Changes to an antibody Fv directed at the ATP synthase epsilon chain

The target was a bacterial ATP synthase epsilon chain: MATIRLEIVTPEKMLVREDVDEVVVPGEDGYLGVLPGHTPLLATLKGGDLWYRKGSEKTHVEIAGGFAEVLPDRVTILAEASAAAAPAP

The starting Fv, numbered sequentially along each chain, was: VH: QVQLQESGPGLVKPSETLSLTCSISGVSVSDLLNSWIRQSPGKGLEWIGYIFTPGMPEYNPSLKSRLTISVDTSKNQFSLKITSVTAADTAVYYCASLQFGEEISTWYWGQGTPVTVSS VL: EIVLTQSPATLSVSPGGRASLSCRASQSIGDSLSWYQQKPGQAPRLVIYGASNRATDISPRFSGSRSGTDFNLTISRMQSGDFAVYFCQQNRSFRLTFGQGTKLEIK

Backbone model:
Amino acid sequence: MATIRLEIVTPEKMLVREDVDEVVVPGEDGYLGVLPGHTPLLATLKGGDLWYRKGSEKTHVEIAGGFAEVLPDRVTILAEASAAAAPAP
Amino acid sequence: QVQLQESGPGLVKPSETLSLTCSISGVSVSDLLNSWIRQSPGKGLEWIGYIFTPGMPEYNPSLKSRLTISVDTSKNQFSLKITSVTAADTAVYYCASLQFGEEISTWYWGQGTPVTVSS
Amino acid sequence: EIVLTQSPATLSVSPGGRASLSCRASQSIGDSLSWYQQKPGQAPRLVIYGASNRATDISPRFSGSRSGTDFNLTISRMQSGDFAVYFCQQNRSFRLTFGQGTKLEIK
Repeated sequence: MATIRLEIVTPEKMLVREDVDEVVVPGEDGYLGVLPGHTPLLATLKGGDLWYRKGSEKTHVEIAGGFAEVLPDRVTILAEASAAAAPAP
Repeated sequence: QVQLQESGPGLVKPSETLSLTCSISGVSVSDLLNSWIRQSPGKGLEWIGYIFTPGMPEYNPSLKSRLTISVDTSKNQFSLKITSVTAADTAVYYCASLQFGEEISTWYWGQGTPVTVSS
Repeated sequence: EIVLTQSPATLSVSPGGRASLSCRASQSIGDSLSWYQQKPGQAPRLVIYGASNRATDISPRFSGSRSGTDFNLTISRMQSGDFAVYFCQQNRSFRLTFGQGTKLEIK
């Protein structure tokens, strides 16, 4: 099955690197859902809940803002350090 | 092993365009967040902007209308253009690129290249 | 925008002495602050990262600390190579900001 390579990075380190089925980001104009094959897109992110799904499991990451770079097989989140948290085990 | 080197003219006339290139070795330019920073006696270190992957650059708002940062992946380089320069643009220009790491990310700096804006 | 305010602008210290440099952030940045040393004609060199961790090959004479939004760099037993300009830099945001610098000179 097609997946998305999700990377969430801060200036200090990479917080998330996972192959996921879906990612939802808090875009400035509303939540943006990304499935594999989504057209290329750049989005400014507002503060809020980012989540991603692997199978039936959802993982949530709180961000204060940043940028999303969306490609058909990859999503990269440039997050401010205080805004991003590592996913819980 | 990652090395950055700035190049470009050291003297630029007022109202013309300042153009610099940063050459990268040891890693692909596409794997780094690539930044320009300048240093002048009056303003110290000043962030100019960055570009990451083939995405859009992010610019310092105070300079944004005059800036272009771009990447040439075939040459493993990224570049800076500042249009309509004045004496206030006289500075040492550094490229600095961020390599992301799981434990800690690393900034690599070039040696710096002085640019003077003068008639 | 995260503003970093360094003090003092210039600090005179005798060789063998102790220097203490201050950097204050305009908002909370956690430990996301680095200290750089810069000698004339050279690029900045990392000394401290994460507020208190010494970079590779940095003498234990260099020490960093944080209290809230106040950050300090302490250099003990000053040697001739330590007289330079020191900058703080925040690592919270990719839009980098720097302190104005503290010039550390021989008394």

All structures and binding effects described here were predicted by computation, and none was measured.

The first candidate changed F to E at position H:100 in CDR-H3 (H: and L: mark the heavy and light chains; target residues have no prefix). Predicted binding was reduced. Both side chains lay against V9 and M14, but a carboxylate is costly to strip of water and probably suited these nonpolar strand residues less well than a phenyl ring.

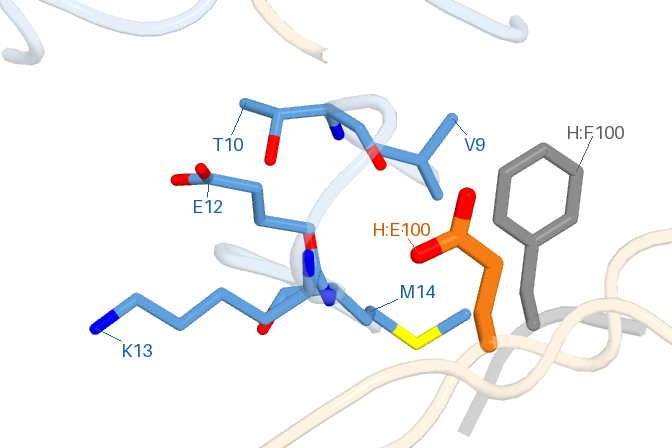
F to E at H:100 near V9 and M14, with the old side chain gray, the new one orange and target residues blue. Throughout, dashed lines are the polar contacts of just the one model drawn; the text follows the consensus of the predictions, so the two can differ.

The second candidate combined L to V at position H:98 with F to Y at position H:100, and predicted binding was greatly reduced. H:L98, also in CDR-H3, had rested on the target loop residue P11, whereas valine made no steady contact. Tyrosine still met V9 and M14, although it brought a polar hydroxyl with it.

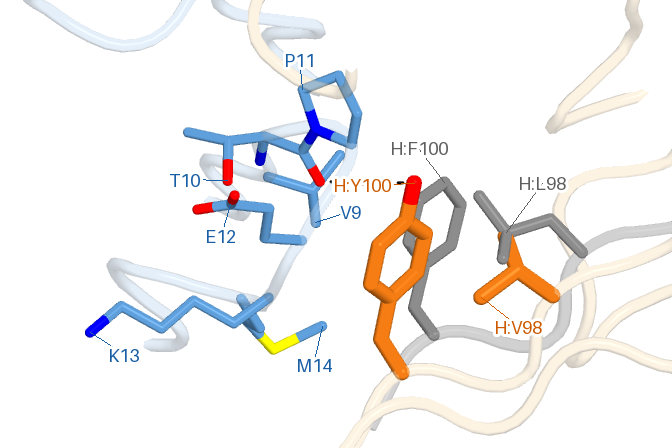
L to V at H:98 and F to Y at H:100, with target residues V9 to M14.

Made alone, L to V at position H:98 reduced predicted binding. The shorter side chain only grazed P11, and new hydrogen bonds from H:W107 to the P11 backbone and from L:R92 to the A81 backbone did not compensate. The loss was smaller than with the pair, suggesting that the tyrosine had added a cost of its own.

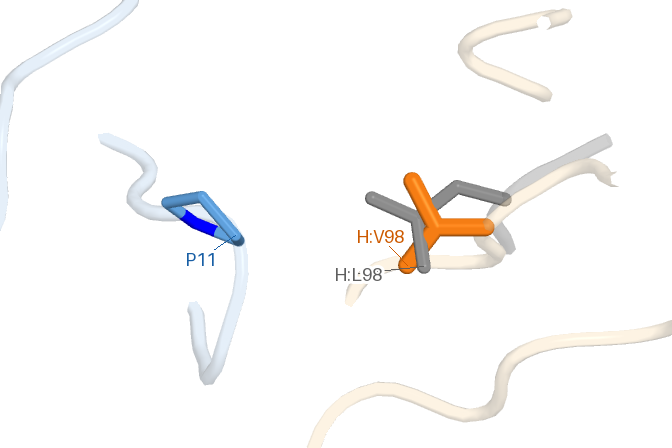
L to V at H:98, with target P11.

Changing Y to H at position H:50 in CDR-H2 improved predicted binding, and this candidate became the parent sequence. The tyrosine had only brushed L78, the histidine had no steady target contact, and H:S105 lost its packing against E12. These contacts did not explain the gain.

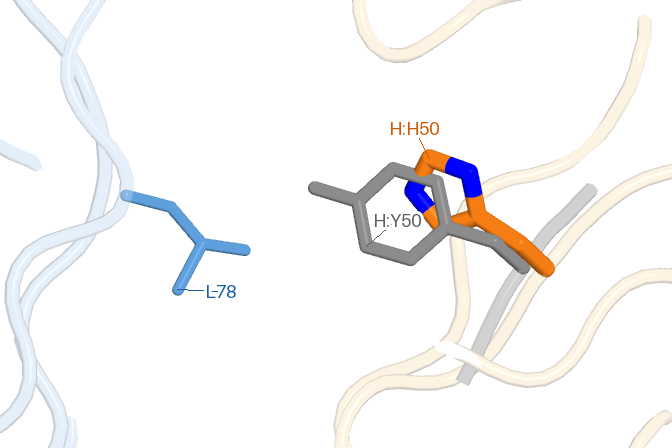
Y to H at H:50, with target L78.

With L to I at position H:98, predicted binding was reduced. Isoleucine matches leucine in size, yet it scarcely reached P11. Like valine, it branches next to the backbone, so shape probably mattered here as well as hydrophobicity.

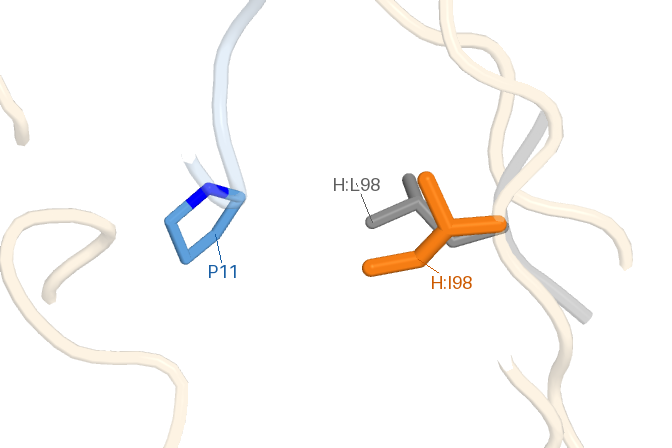
L to I at H:98, with target P11.

The next candidate paired F to Y at position H:100 with E to I at position H:102, which sharply reduced predicted binding. The ring stayed against V9, but the salt bridge from H:E102 to R17 gave way to glancing contacts with K13 and M14. The lost charge pair, the added hydroxyl or both could have been responsible.

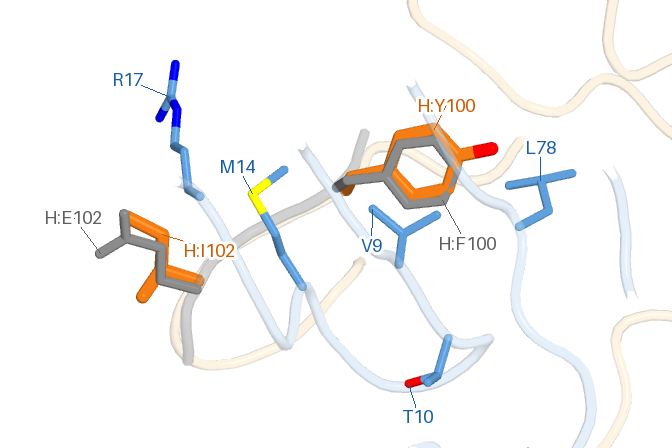
F to Y at H:100 and E to I at H:102, with target residues including V9, M14 and R17.

Three changes then came together: S to N at position H:105, D to T at position L:31 and R to L at position L:92. Predicted binding improved, and all three entered the parent sequence. In CDR-H3, H:S105 had hydrogen-bonded only to E12. Asparagine kept the backbone-to-backbone bond there, reached the backbones of T10, P11 and M14 with further hydrogen bonds, and nestled against E12 and K13. An amide can both donate and accept hydrogen bonds, which plausibly suited the exposed backbone of this turn.

In CDR-L3, L:L92 exchanged the arginine's contacts with A81 for packing against A83, while L:T31 in CDR-L1 remained at the fringe of E12. The contact of H:L98 with P11 loosened. No single change could be credited with the gain.

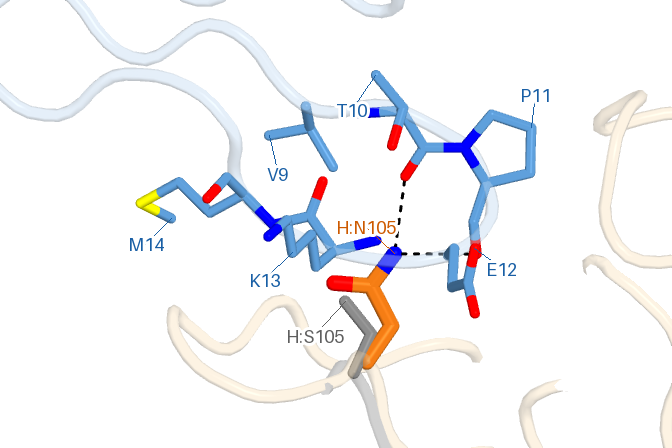
S to N at H:105, with target residues V9 to M14.

A candidate carrying N to Q at position H:105, S to F at position L:28 and N to Q at position L:91 showed greatly reduced predicted binding. H:Q105 kept the bonds to T10 and E12 and added one to the K13 backbone, but lost those to P11 and M14. Its extra methylene may have put the amide out of register with the turn. The other changes could also have contributed: L:Q91 pressed more closely on E12, while L:F28, like the serine before it, only skimmed A83.

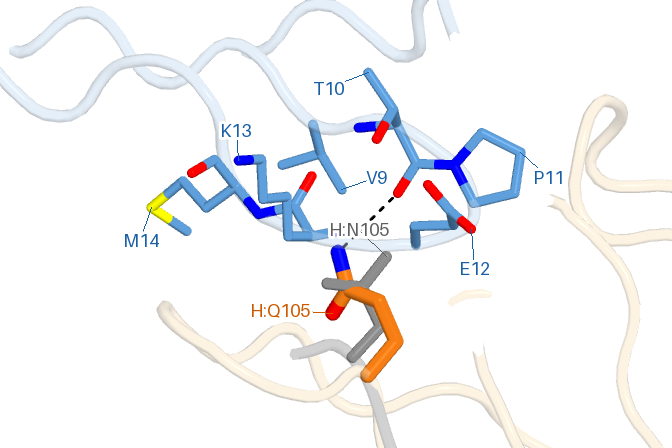
N to Q at H:105, with target residues V9 to M14.

Combining N to G at position H:105, I to L at position L:29 and G to S at position L:30 also strongly reduced predicted binding. Lacking a side chain, H:G105 retained only the backbone bond to E12, a likely source of the loss. In CDR-L1, L:L29 gave up a faint contact with A83, and L:S30 brushed A84 and A86. Renewed packing of H:L98 on P11 did not make up the difference, nor did new bonds from L:S28 and L:R66 to the backbones of A83 and P87, respectively.

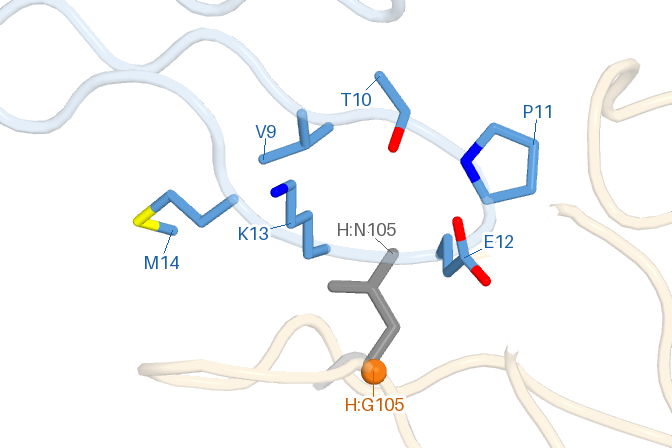
N to G at H:105, with target residues V9 to M14.

Another candidate changed L to V at position H:98, N to W at position H:105 and S to I at position L:28. Predicted binding was greatly reduced, and the complex was too uncertain for contacts to be assigned. A bulky indole may not have fitted where asparagine had met the turn, and the valine had already been unfavorable in an earlier background.

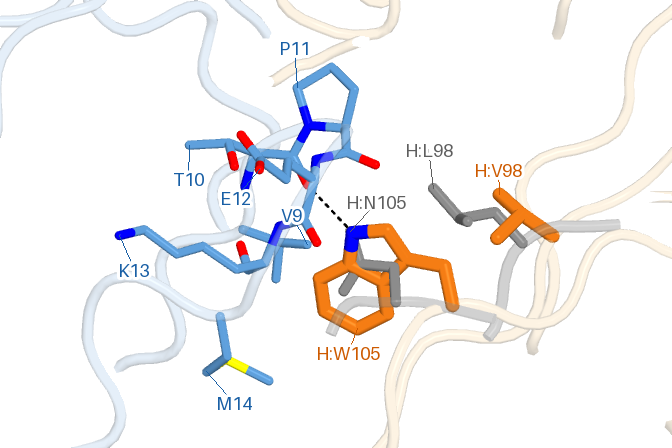
N to W at H:105 and L to V at H:98, with target residues V9 to M14.

With D to E at position H:31 and N to R at position H:105, predicted binding was again much reduced. The antibody could not be placed reliably on the target. Because H:D31 in CDR-H1 had made no steady contact, the long, charged replacement for asparagine was the likelier cause, though it was not tested alone.

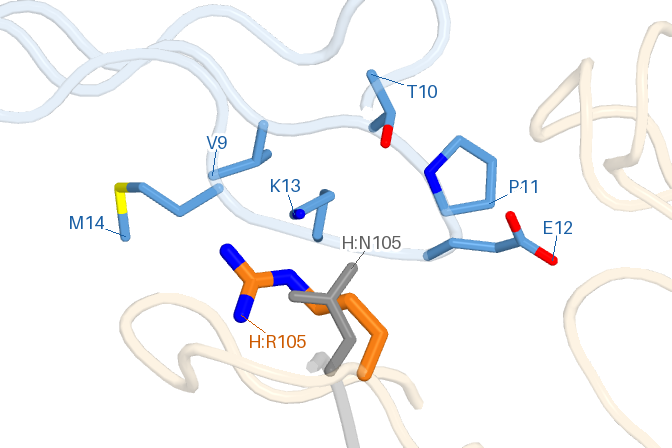
N to R at H:105, with target residues V9 to M14.

The single change of G to I at position H:101 greatly reduced predicted binding. The glycine backbone had hydrogen-bonded to the backbone of M14, whereas isoleucine merely grazed that residue. A branched side chain probably hindered the CDR-H3 conformation needed for this pairing. Closer packing of H:L98 on P11 and a new bond from the L:G50 backbone to E12 did not offset the loss.

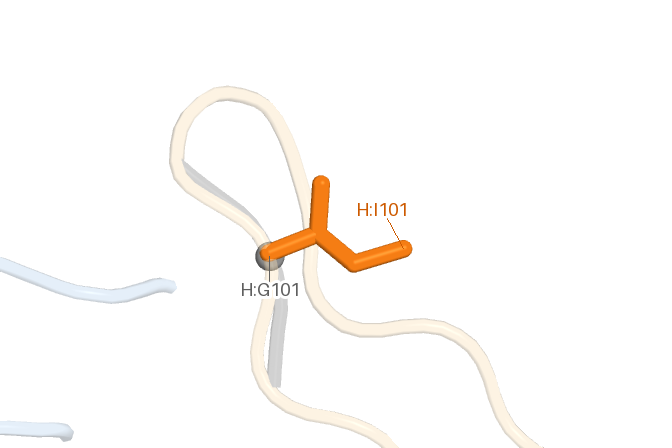
G to I at H:101, with no target residue near enough to be drawn.

Changing F to A at position H:52 in CDR-H2 left predicted binding greatly reduced. The ring had covered the strand residues T76 and L78, while alanine made only a slight contact with E69. Hydrogen bonds from L:S32 to E12 and from L:S93 to E80 also disappeared, although H:N105 gained one to the E12 backbone. The ring thus seemed both to bury surface and to help seat the Fv.

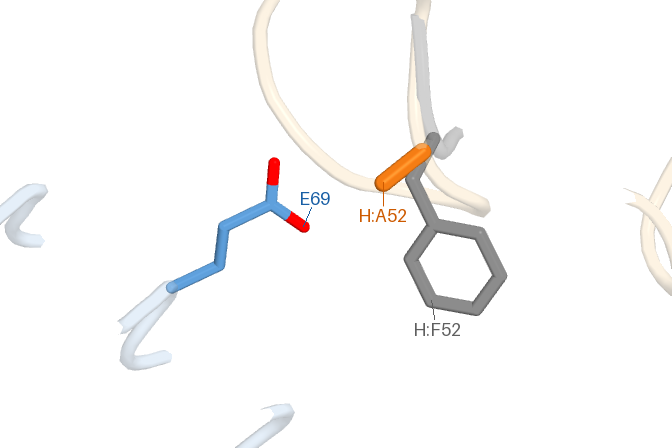
F to A at H:52, with target E69 and the old binder overlaid on the new pose.

When G to R at position L:30, G to L at position L:50 and F to V at position L:94 were made together, predicted binding was severely reduced. No dependable arrangement of the complex emerged. In the parent sequence, L:F94 in CDR-L3 had spanned V9, T10, P11, L78 and A79, a patch that valine was probably too small to cover. Large side chains replacing the glycines near A86 and E12 might also have interfered.

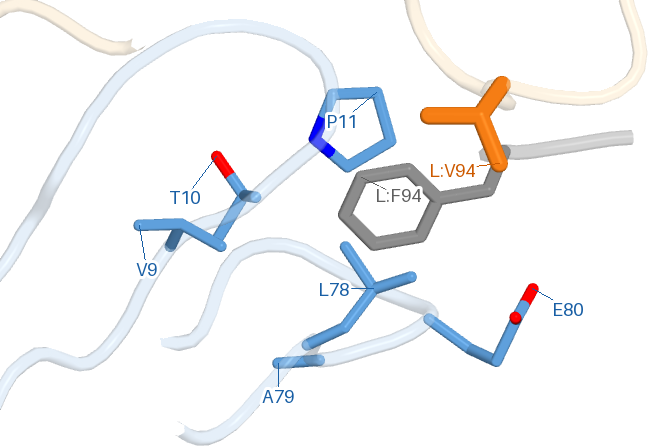
F to V at L:94, with target residues V9 to P11 and L78 to E80.

The pairing of P to T at position H:57 with F to W at position L:94 improved predicted binding and gave a new parent sequence. Tryptophan kept the phenylalanine's contacts, extended to E80 and hydrogen-bonded to the A79 backbone, while its own backbone bonded to E80. A larger ring bearing an NH donor plausibly suited this nonpolar patch with its polar edge. Neither residue at H:57 contacted the target steadily, but neighboring H:M56 gained packing against E69 and L78, so removing the proline may also have helped by letting CDR-H2 adjust.

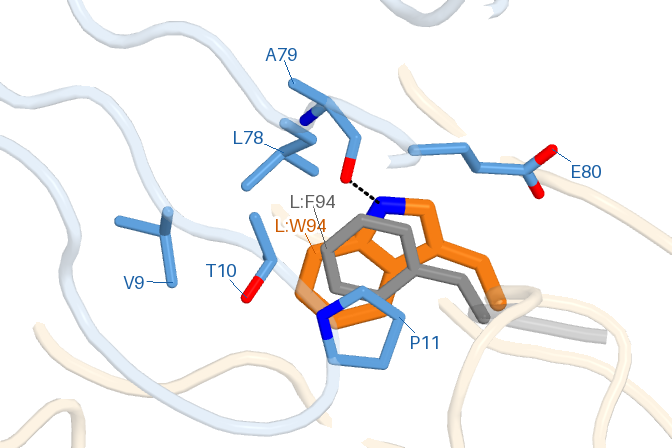
F to W at L:94, with target residues V9 to P11 and L78 to E80.

After I to V at position H:104 in CDR-H3, predicted binding was essentially unchanged, and the parent sequence was kept. Both side chains lay at the margin of E12 and K13, where a methyl group apparently mattered little. The bond from L:S32 to E12 was lost without evident cost.

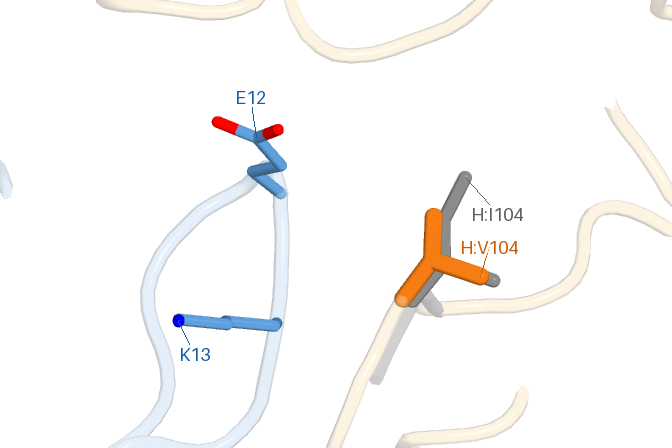
I to V at H:104, with target E12 and K13.

The best design therefore carried H:H50, H:T57, H:N105, L:T31, L:L92 and L:W94. Its predicted binding was greatly improved over the start, and its interface was modelled with confidence.

Its sequence was: VH: QVQLQESGPGLVKPSETLSLTCSISGVSVSDLLNSWIRQSPGKGLEWIGHIFTPGMTEYNPSLKSRLTISVDTSKNQFSLKITSVTAADTAVYYCASLQFGEEINTWYWGQGTPVTVSS VL: EIVLTQSPATLSVSPGGRASLSCRASQSIGTSLSWYQQKPGQAPRLVIYGASNRATDISPRFSGSRSGTDFNLTISRMQSGDFAVYFCQQNLSWRLTFGQGTKLEIK

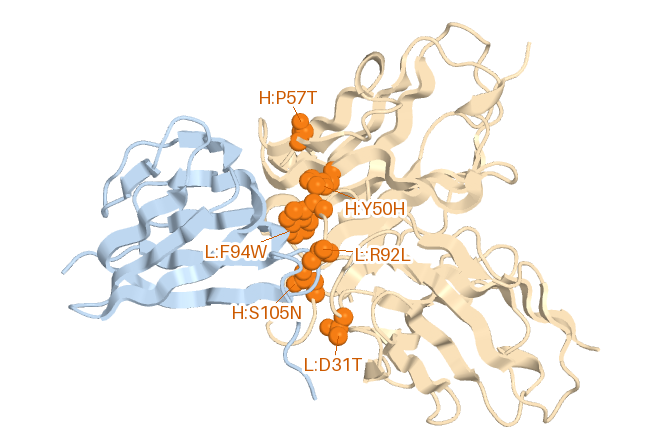
The whole final complex, with the target pale blue, the binder pale orange and side chains that differ from the start as orange spheres.

Overall, the predictions favored large hydrophobic side chains over the target's strands: H:F52 on T76 and L78, H:F100 on V9 and M14, and L:W94 between V9 to P11 and L78 to E80. H:M56, which was never varied, extended this cover to L42 and F67 to E69. At the turn around P11 and E12, they favored hydrogen bonds to the target backbone, made by glycine at H:101 and a short amide at H:105, although H:105 and L:94 were only ever changed alongside other positions. Histidine was preferred to tyrosine at H:50, for no reason evident in the contacts.

The predictions argued against removing the ring at H:52, placing a negative charge or probably a hydroxyl at H:100, and using beta-branched residues at H:98 or H:101. Every candidate that replaced H:N105, whether with something smaller, longer or bulkier, had much reduced predicted binding.